# Nanobody replacements against the tail terminator

Target, the tail terminator: MSARHFIYGSMVEDSELLELVGELNPRIFAKKTMTSSKEIHPFIVYKLGNETLEVANEEWEASRQFFQIWVHDYHDSDTGDYETIDKVIERLRKIFYLKNSKEEGVWITNWVETSQDLNDDTLNTLFKYVRFQLIRRAQ

Starting nanobody, numbered sequentially along its chain: QVQLQESGGGLVQPGGSLRLSCAASGSLEGIIQYGWYRQAPGKQRELVAAIRSSGRTAYADSVKGRFTISRDNAKNTVYLQMNSLKPEDTAVYYCTAYDYEIDSYYWGQGTQVTVSS

Co-folded model of the target and the binder:
């Protein structure tokens, strides 16, 4: 099982997150999409960073990998705010609060940072991101 | 490559039942979700049911309580049990599989369901 499976799986198994991003067809993407303008909001994009060695000995290895989650919401120039984005980010922080998984070999996740308020003029969205790290057993 | 083959469609009277099957083959390790879409003539495709690798299911409001999605992992087959069928359920039904590693859907060829007197 991969770190990507763990990250995506953790999000789509959380009913409170799905109330915000869709139950039937969750708006959680591994790649940026240009088709999610004003009708499909809020939406999430996530990306894994480099996997690097954390610790190794003769019996086992563990790696560290950062992952970052962007939360976008539609921006109407006069009425947009970050309230929904902040709710999504708060839920993501709970999902990945010291999370582990025996199946994926994930020992722990940690919150690293949450961004300031940002906007994307190409997508016509407001957004923020949250960054986590995970430590898992490499085989 | 993932291939999906639907079967079980047909003509049925209102109030009747059908069970659709979708056999999946190929490289399935990236598949985290299976689903059923439908498309009626002149309408856009709509997702009506999904089942995740965990077994968690979700349904469109229009089919809740009437349709049940399930799977048999040993056979790599996904089912859609459709009960209390209405003329509005008439459509081509497509099986789909979502691969989280490439962020993309695979589609079957579709099977026709017609609900008519």
């Amino acid at each position: 099982m991969s770190a990507r499976h763990f990250i995506y799986g953790s999000m789509v198994e959380d009913s409170e997150l799905l109330e915000l991003v869709g139950e039937l067809n969750p708006r959680i993407f591994a790649k940026k999409t240009m088709t999610s303008s004003k009708e499909i909001h809020p939406f999430i994009v996530y990306k894994l960073g480099n996997e690097t060695l954390e610790v190794a000995n003769e019996e086992w290895e563990a790696s560290r990998q950062f992952f970052q989650i962007w939360v976008h919401d539609y921006h109407d120039s006069d009425t947009g705010d970050y309230e929904t984005i902040d709710k999504v980010i708060e839920r993501l922080r709970k999902i990945f609060y010291l999370k582990n998984s025996k199946e994926e070999g994930v020992w722990i996740t940690n919150w690293v940072e949450t961004s300031q308020d940002l906007n994307d003029d190409t997508l016509n969205t407001l957004f923020k991101y949250v960054r986590f790290q995970l430590i898992r057993r490499a085989q | 490559q993932v291939q999906l083959q639907e079967s079980g469609g047909g003509l049925v009277q209102p109030g009747g039942s059908l069970r659709l099957s979708c056999a999946a083959s190929g490289s399935l390790e990236g598949i985290i979700q299976y689903g059923w879409y439908r498309q009626a003539p002149g309408k856009q495709r709509e997702l009506v049911a999904a089942i995740r690798s965990s077994g968690r299911t979700a349904y469109a409001d229009s089919v809740k309580g009437r349709f049940t999605i399930s799977r048999d992992n040993a056979k790599n087959t996904v089912y859609l049990q459709m009960n209390s069928l209405k003329p509005e359920d008439t459509a081509v039904y497509y099986c789909t599989a979502y691969d989280y590693e490439i962020d993309s859907y695979y589609w079957g060829q579709g099977t026709q369901v017609t609900v008519s007197s």

Every structure and every effect on binding described here is a computed prediction, not a measurement.

## Trial 1: S53L

Q: Binder S53, in CDR2, only grazes target H5. What does S53L do?

A: It is predicted to be harmless but no real help, so the starting design remains the incumbent. The leucine finds no lasting contact with the target.

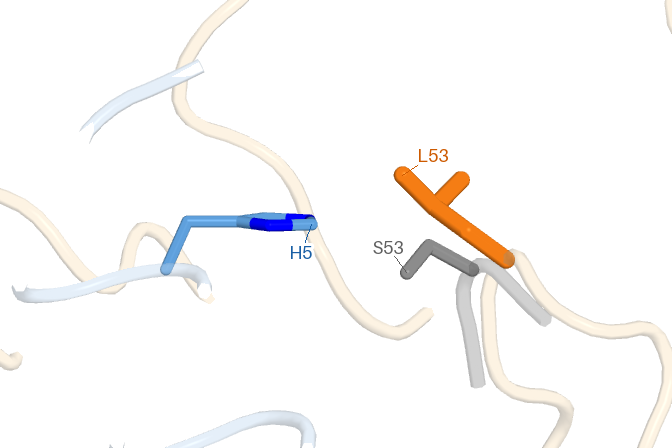
S53L near target H5, with the old side chain gray, the new one orange and the target blue. Here and below, any dashes link polar atoms that lie close in one sampled model; the discussion ignores those that don't recur across predictions.

## Trial 2: A58F + E101L + D103E

Q: Binder A58 (CDR2) rests on target L24. In CDR3, E101 skims target S2 and R4, while D103 lies against target K31 and hydrogen-bonds to its backbone. How does A58F + E101L + D103E fare?

A: This is a predicted gain and becomes the incumbent. F58 covers target E23 and L24, and L101 leans on target R4. Binder E103 stretches along target F29 through K32, hydrogen-bonding to the backbone of A30, K31 and K32. Glutamate's extra reach may suit that loop, though no replacement can be credited alone.

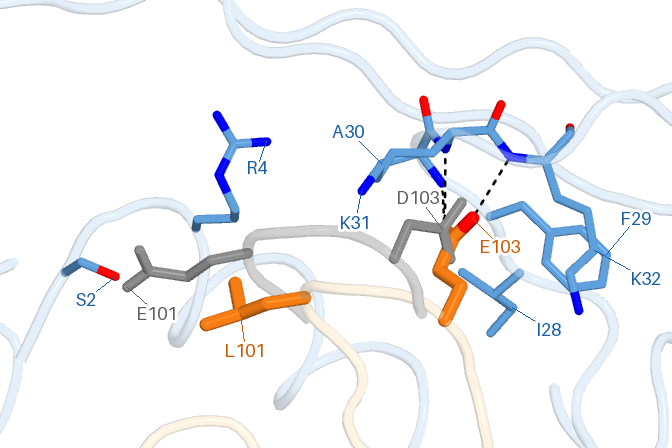
D103E and E101L with target S2, R4 and I28 through K32.

## Trial 3: R52Q + L101P

Q: Binder R52 (CDR2) contacts target V12 and hydrogen-bonds to the backbone of V12, E23 and L24. Binder L101 meets target R4. What follows from R52Q + L101P?

A: A large predicted loss follows, and the incumbent stays. The variant cannot be placed reliably on the target. Glutamine may be too short to span arginine's partners, or proline may distort CDR3.

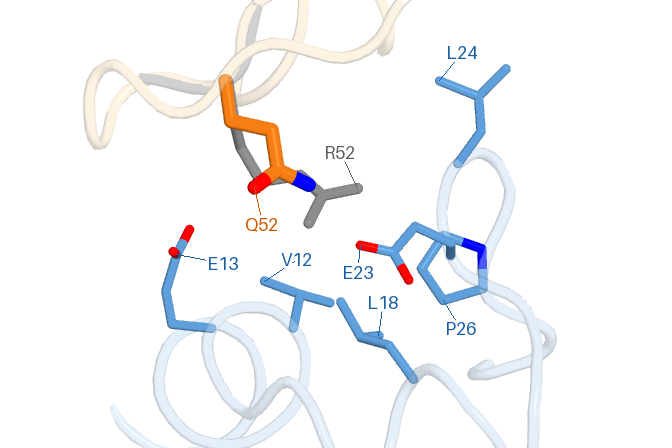
R52Q, with the variant laid onto the earlier design's pose, near target V12, E23 and L24.

## Trial 4: R56G

Q: Binder R56, in CDR2, hydrogen-bonds to target S15. What is the effect of R56G?

A: It is predicted to be very harmful and is dropped. No dependable binding geometry emerges. Glycine may loosen CDR2, and it removes a positive charge that plausibly suits nearby target E13 and E23.

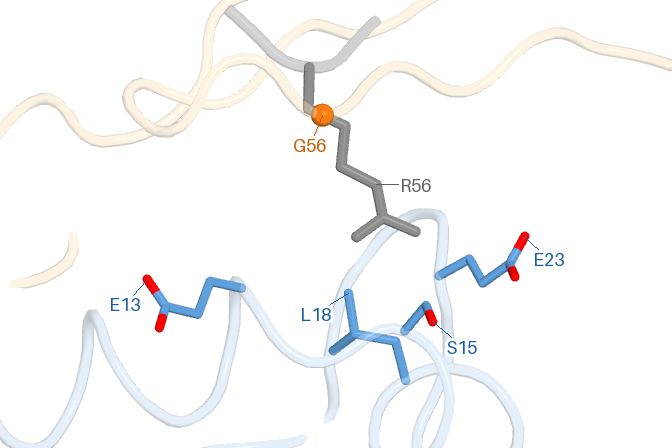
R56G with target E13, S15, L18 and E23.

## Trial 5: F58V

Q: Binder F58 lies against target E23 and L24. How does F58V compare?

A: The result is a predicted loss, so F58 stays. Valine touches the same residues, and binder Y37 gains a hydrogen bond to target N25. However, binder R56 loses its bond to target S15, and binder E103 its packing against target K32. The cost may be indirect, since the local contacts do not explain it.

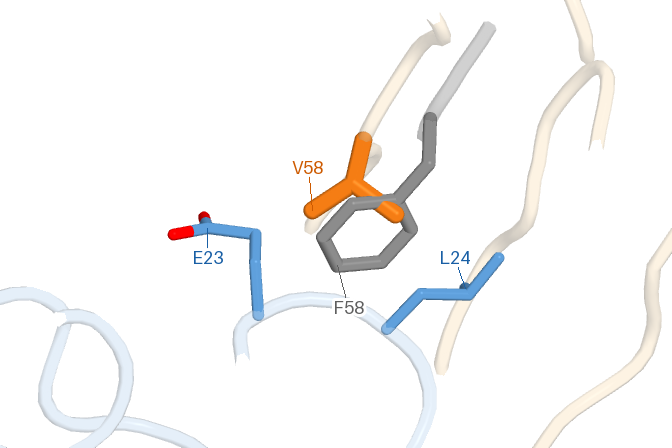
F58V beside target E23 and L24.

## Trial 6: S54V

Q: Binder S54, in CDR2, sits against target E13 and hydrogen-bonds to it. What happens with S54V?

A: Valine is predicted to be harmful, and the incumbent holds. It still touches E13 but has no hydroxyl to offer the carboxylate, a likely reason for the loss. Binder R52 and R56 also give up hydrogen bonds.

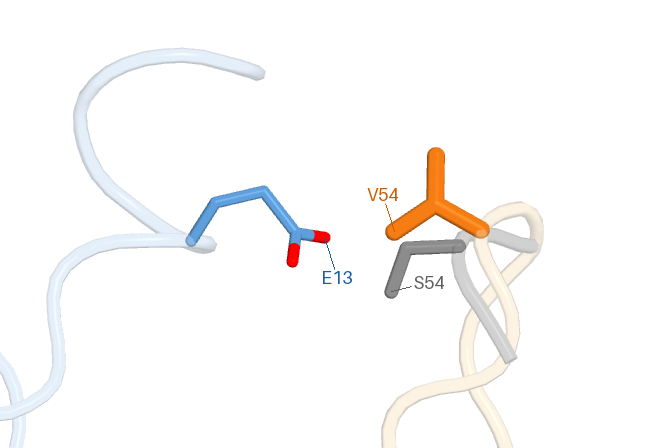
S54V beside target E13.

## Trial 7: Q33W + I102E

Q: Binder Q33 (CDR1) brushes target L24, and binder I102 (CDR3) brushes target K31. What does Q33W + I102E bring?

A: It brings a predicted loss and is set aside. Both new side chains remain marginal, and the glutamate forms no salt bridge with K31. Binder R56's bond to target S15 and binder E103's packing against target K32 disappear, perhaps because the loops shift.

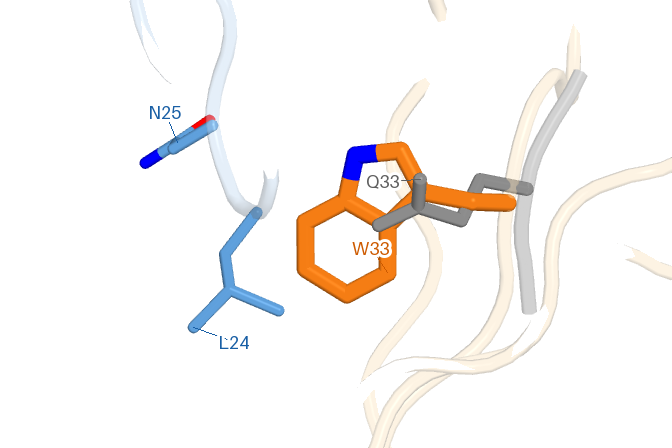
Q33W near target L24 and N25.

## Trial 8: I32L + S54G

Q: Binder I32, in CDR1, rests on target Y8, while binder S54 bonds to target E13. How does I32L + S54G turn out?

A: The pair is predicted to be harmful and is not kept. L32 reaches target H5 as well as Y8, but G54 hardly meets E13, and binder R56 loses its bond to target S15. The missing hydroxyl is a likely cause, as with S54V, though leucine's share is unknown.

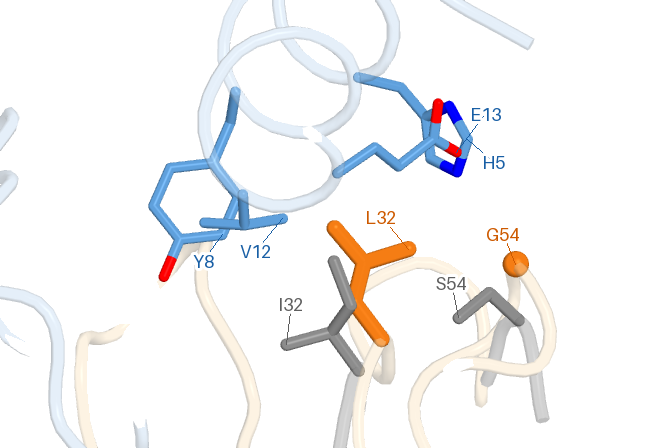
I32L and S54G with target H5, Y8, V12 and E13.

## Trial 9: A50V + S54I

Q: Binder A50 (CDR2) makes only glancing contact with target L24, and binder S54 holds target E13. What comes of A50V + S54I?

A: The predicted loss is large, leaving the incumbent in place. With no trustworthy complex, contacts cannot be read. Isoleucine cannot replace serine's side-chain hydrogen bond, and added bulk at either position may compound the problem.

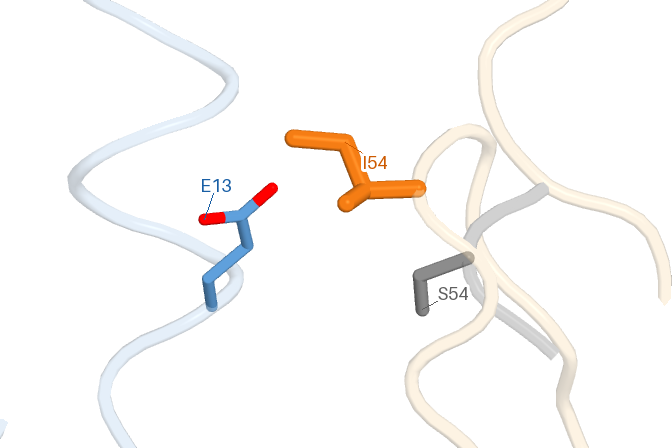
S54I beside target E13.

## Trial 10: I32F + F58A

Q: Binder I32 contacts target Y8, and binder F58 contacts target E23 and L24. What does I32F + F58A do?

A: It is predicted to be helpful and becomes the incumbent. F32 spreads over target H5, Y8, G9 and V12, while A58 retains target L24. The flat ring probably fits the helix face where G9 leaves room, although the two replacements are not separated here.

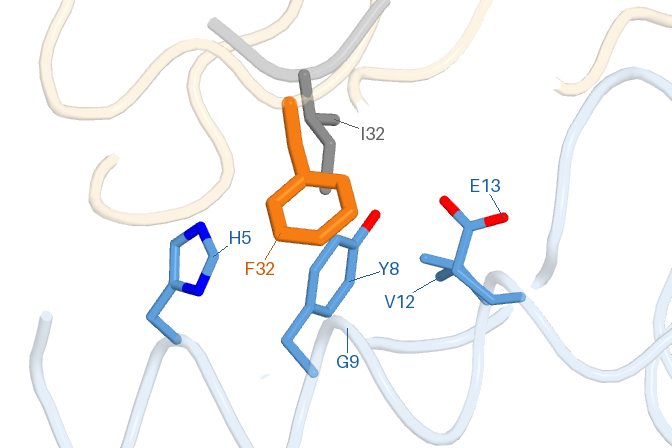
I32F with target H5, Y8, G9, V12 and E13.

## Trial 11: S53R

Q: Binder S53 now lightly touches target E13. How does S53R fare?

A: A predicted gain makes this the incumbent. R53 forms a salt bridge with the target's E103 (distinct from binder E103), and binder S54 adds a backbone hydrogen bond to target E13. A long, positive side chain appears to suit these acidic neighbours.

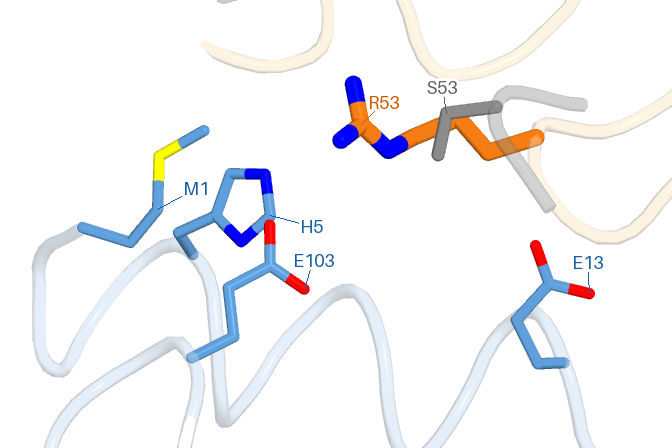
S53R with target M1, H5, E13 and E103.

## Trial 12: Y98R + Y100I + I102L

Q: In CDR3, binder Y100 nestles against target R4, H5 and Y8 and hydrogen-bonds to the H5 backbone. Binder Y98 and I102 just reach target Y8 and K31, respectively. What about Y98R + Y100I + I102L?

A: The combination is predicted to be very harmful and is discarded. I100 retains only target H5, R98 is peripheral, and L102 has no stable partner. Losing tyrosine's ring and hydroxyl may explain much of this, but the other replacements could contribute.

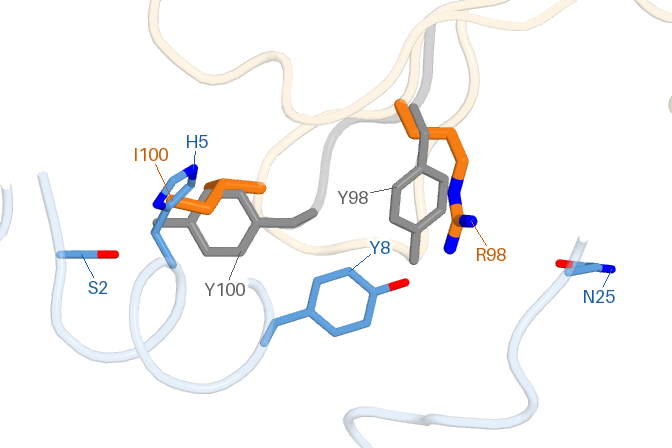
Y100I and Y98R, with the old binder laid onto the new pose, near target S2, H5, Y8 and N25.

## Trial 13: R53K + I102L

Q: Binder R53 pairs with target E103, and binder I102 skims target K31. What changes with R53K + I102L?

A: The pair is predicted to be harmless, with no clear gain, so the incumbent stays. K53 trades the salt bridge for a hydrogen bond to target H5 and a backbone bond to target E13. L102 makes a backbone bond to target K31. That particular salt bridge seems dispensable.

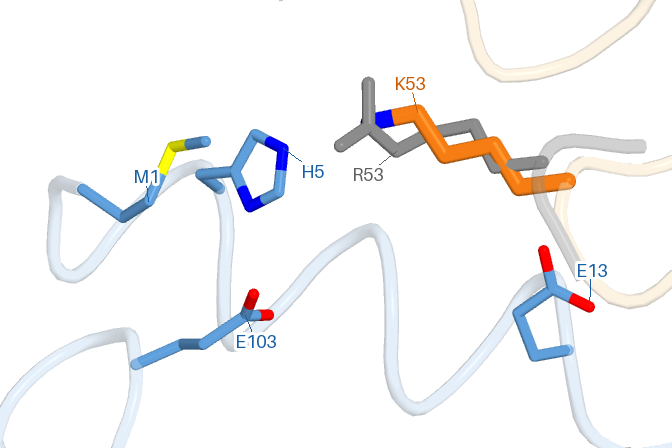
R53K with target M1, H5, E13 and E103.

## Trial 14: Y100H

Q: Binder Y100 contacts target R4, H5 and Y8 and bonds to the H5 backbone. How does Y100H compare?

A: Histidine gives a predicted loss and is not adopted. It keeps those packing partners but loses the hydrogen bond, and binder R53's salt bridge also goes. New contacts from binder E29 and L101 to target H5 apparently do not make up for tyrosine's size and hydroxyl.

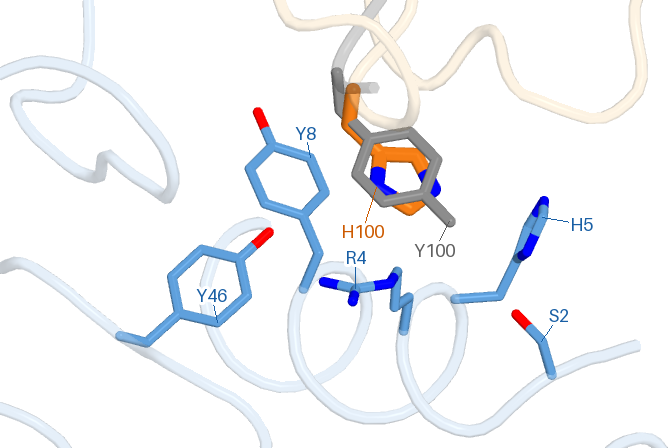
Y100H with target S2, R4, H5, Y8 and Y46.

## Trial 15: R56A + Y100N + I102W

Q: Binder R56 now only grazes target E13 and S15, Y100 lies along target R4, H5 and Y8, and I102 brushes target K31. What does R56A + Y100N + I102W yield?

A: It yields a large predicted loss, and the incumbent holds. N100 touches target Y8 and bonds to target Y46 but leaves R4 and H5. A56 has no lasting contact, and W102 stays marginal. Reduced coverage of the helix is a plausible cause, as is removing R56.

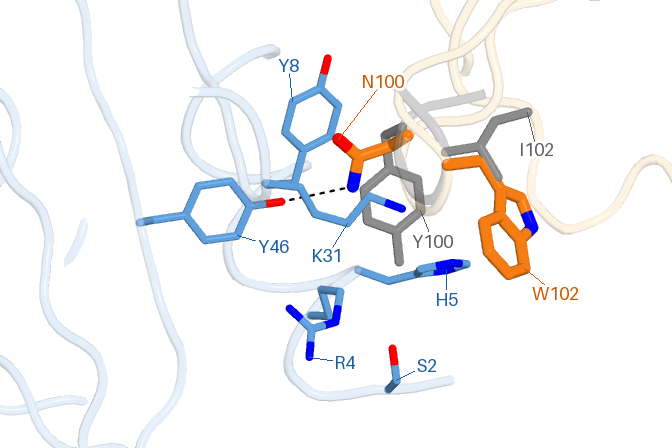
Y100N and I102W with target R4, H5, Y8, K31 and Y46.

## Trial 16: T57A + Y105N

Q: Binder T57 (CDR2) has no consistent target contact, and binder Y105 (CDR3) hydrogen-bonds to target N25. What is the effect of T57A + Y105N?

A: The pair is predicted to be helpful and becomes the incumbent. Neither new residue holds on to the target, and both the N25 bond and binder R53's salt bridge vanish. The contacts do not explain this gain.

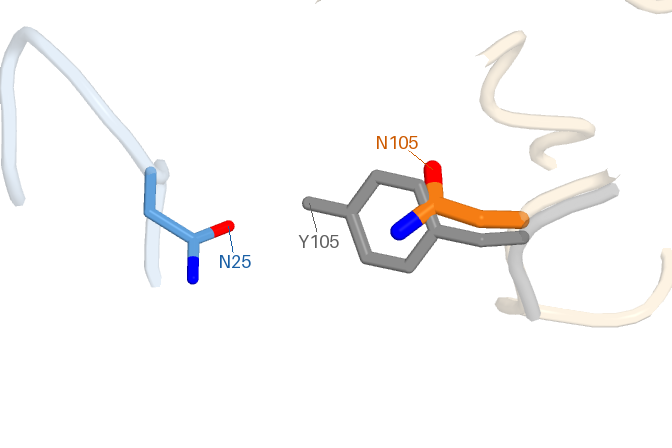
Y105N near target N25.

## Trial 17: F32E

Q: Binder F32 covers target H5, Y8, G9 and V12. What happens with F32E?

A: The predicted loss is large, so F32 stays. Glutamate bonds to H5 and touches Y8, but gives up G9 and V12 and sits near negatively charged target E13. Binder R53 and S54 lose their backbone bonds to E13. Lost hydrophobic contact and charge repulsion probably both matter.

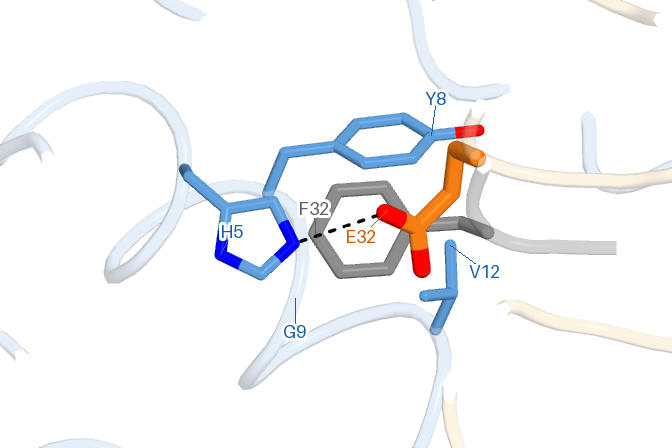
F32E with target H5, Y8, G9 and V12.

## Trial 18: Y59L + Y100A

Q: Binder Y59 (CDR2) scarcely meets target L24, while binder Y100 engages target R4, H5 and Y8. How does Y59L + Y100A turn out?

A: It is predicted to be harmful and is not carried forward. L59 remains peripheral, and A100 keeps only Y8. Binder L101 picks up target R4 and H5, perhaps partly covering for the missing ring.

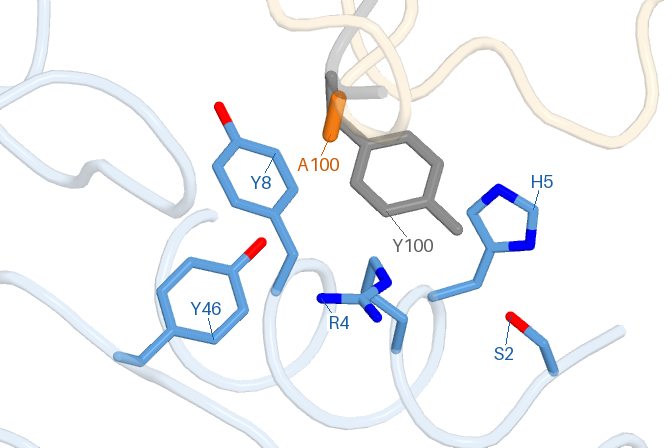
Y100A with target S2, R4, H5, Y8 and Y46.

## The final design: I32F + S53R + T57A + E101L + D103E + Y105N

The incumbent from trial 16 is the best overall, a large predicted gain over the start with a confidently modelled interface.

Final sequence: QVQLQESGGGLVQPGGSLRLSCAASGSLEGIFQYGWYRQAPGKQRELVAAIRRSGRAAYADSVKGRFTISRDNAKNTVYLQMNSLKPEDTAVYYCTAYDYLIESNYWGQGTQVTVSS

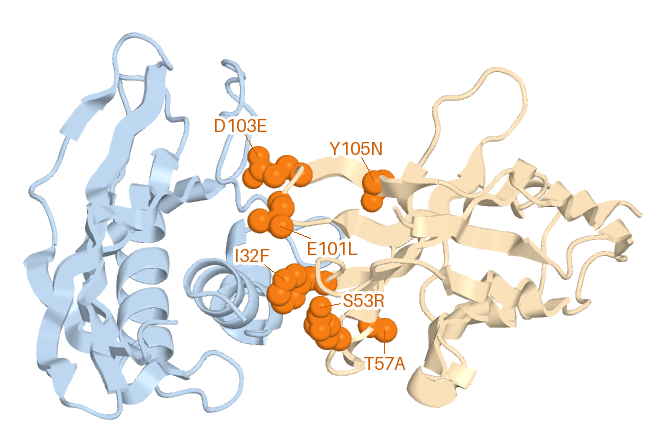
The final complex, with the target pale blue, the binder pale orange and side chains that differ from the start as orange spheres.

## What this target wants

The predictions favor large aromatic residues against the target helix: binder F32 over target H5, Y8, G9 and V12, and binder Y100 over target R4, H5 and Y8, with a hydrogen bond to the H5 backbone. Glutamate at binder position 103 appears to suit the target loop from F29 to K32, though it is never tested alone.

In CDR2, they favor hydrogen-bond donors and positive charge: R52 toward the backbone of target E23, and S54, R56 and arginine or perhaps lysine at 53 around target E13. Binder L47 and A58 supply nonpolar contact with target L24.

On the binder, the predictions argue against an acid at 32, losing the hydroxyl at 54, valine at 58 and smaller residues at 100. Every variant lacking R52 or R56 is a large predicted loss, although only R56 is replaced alone.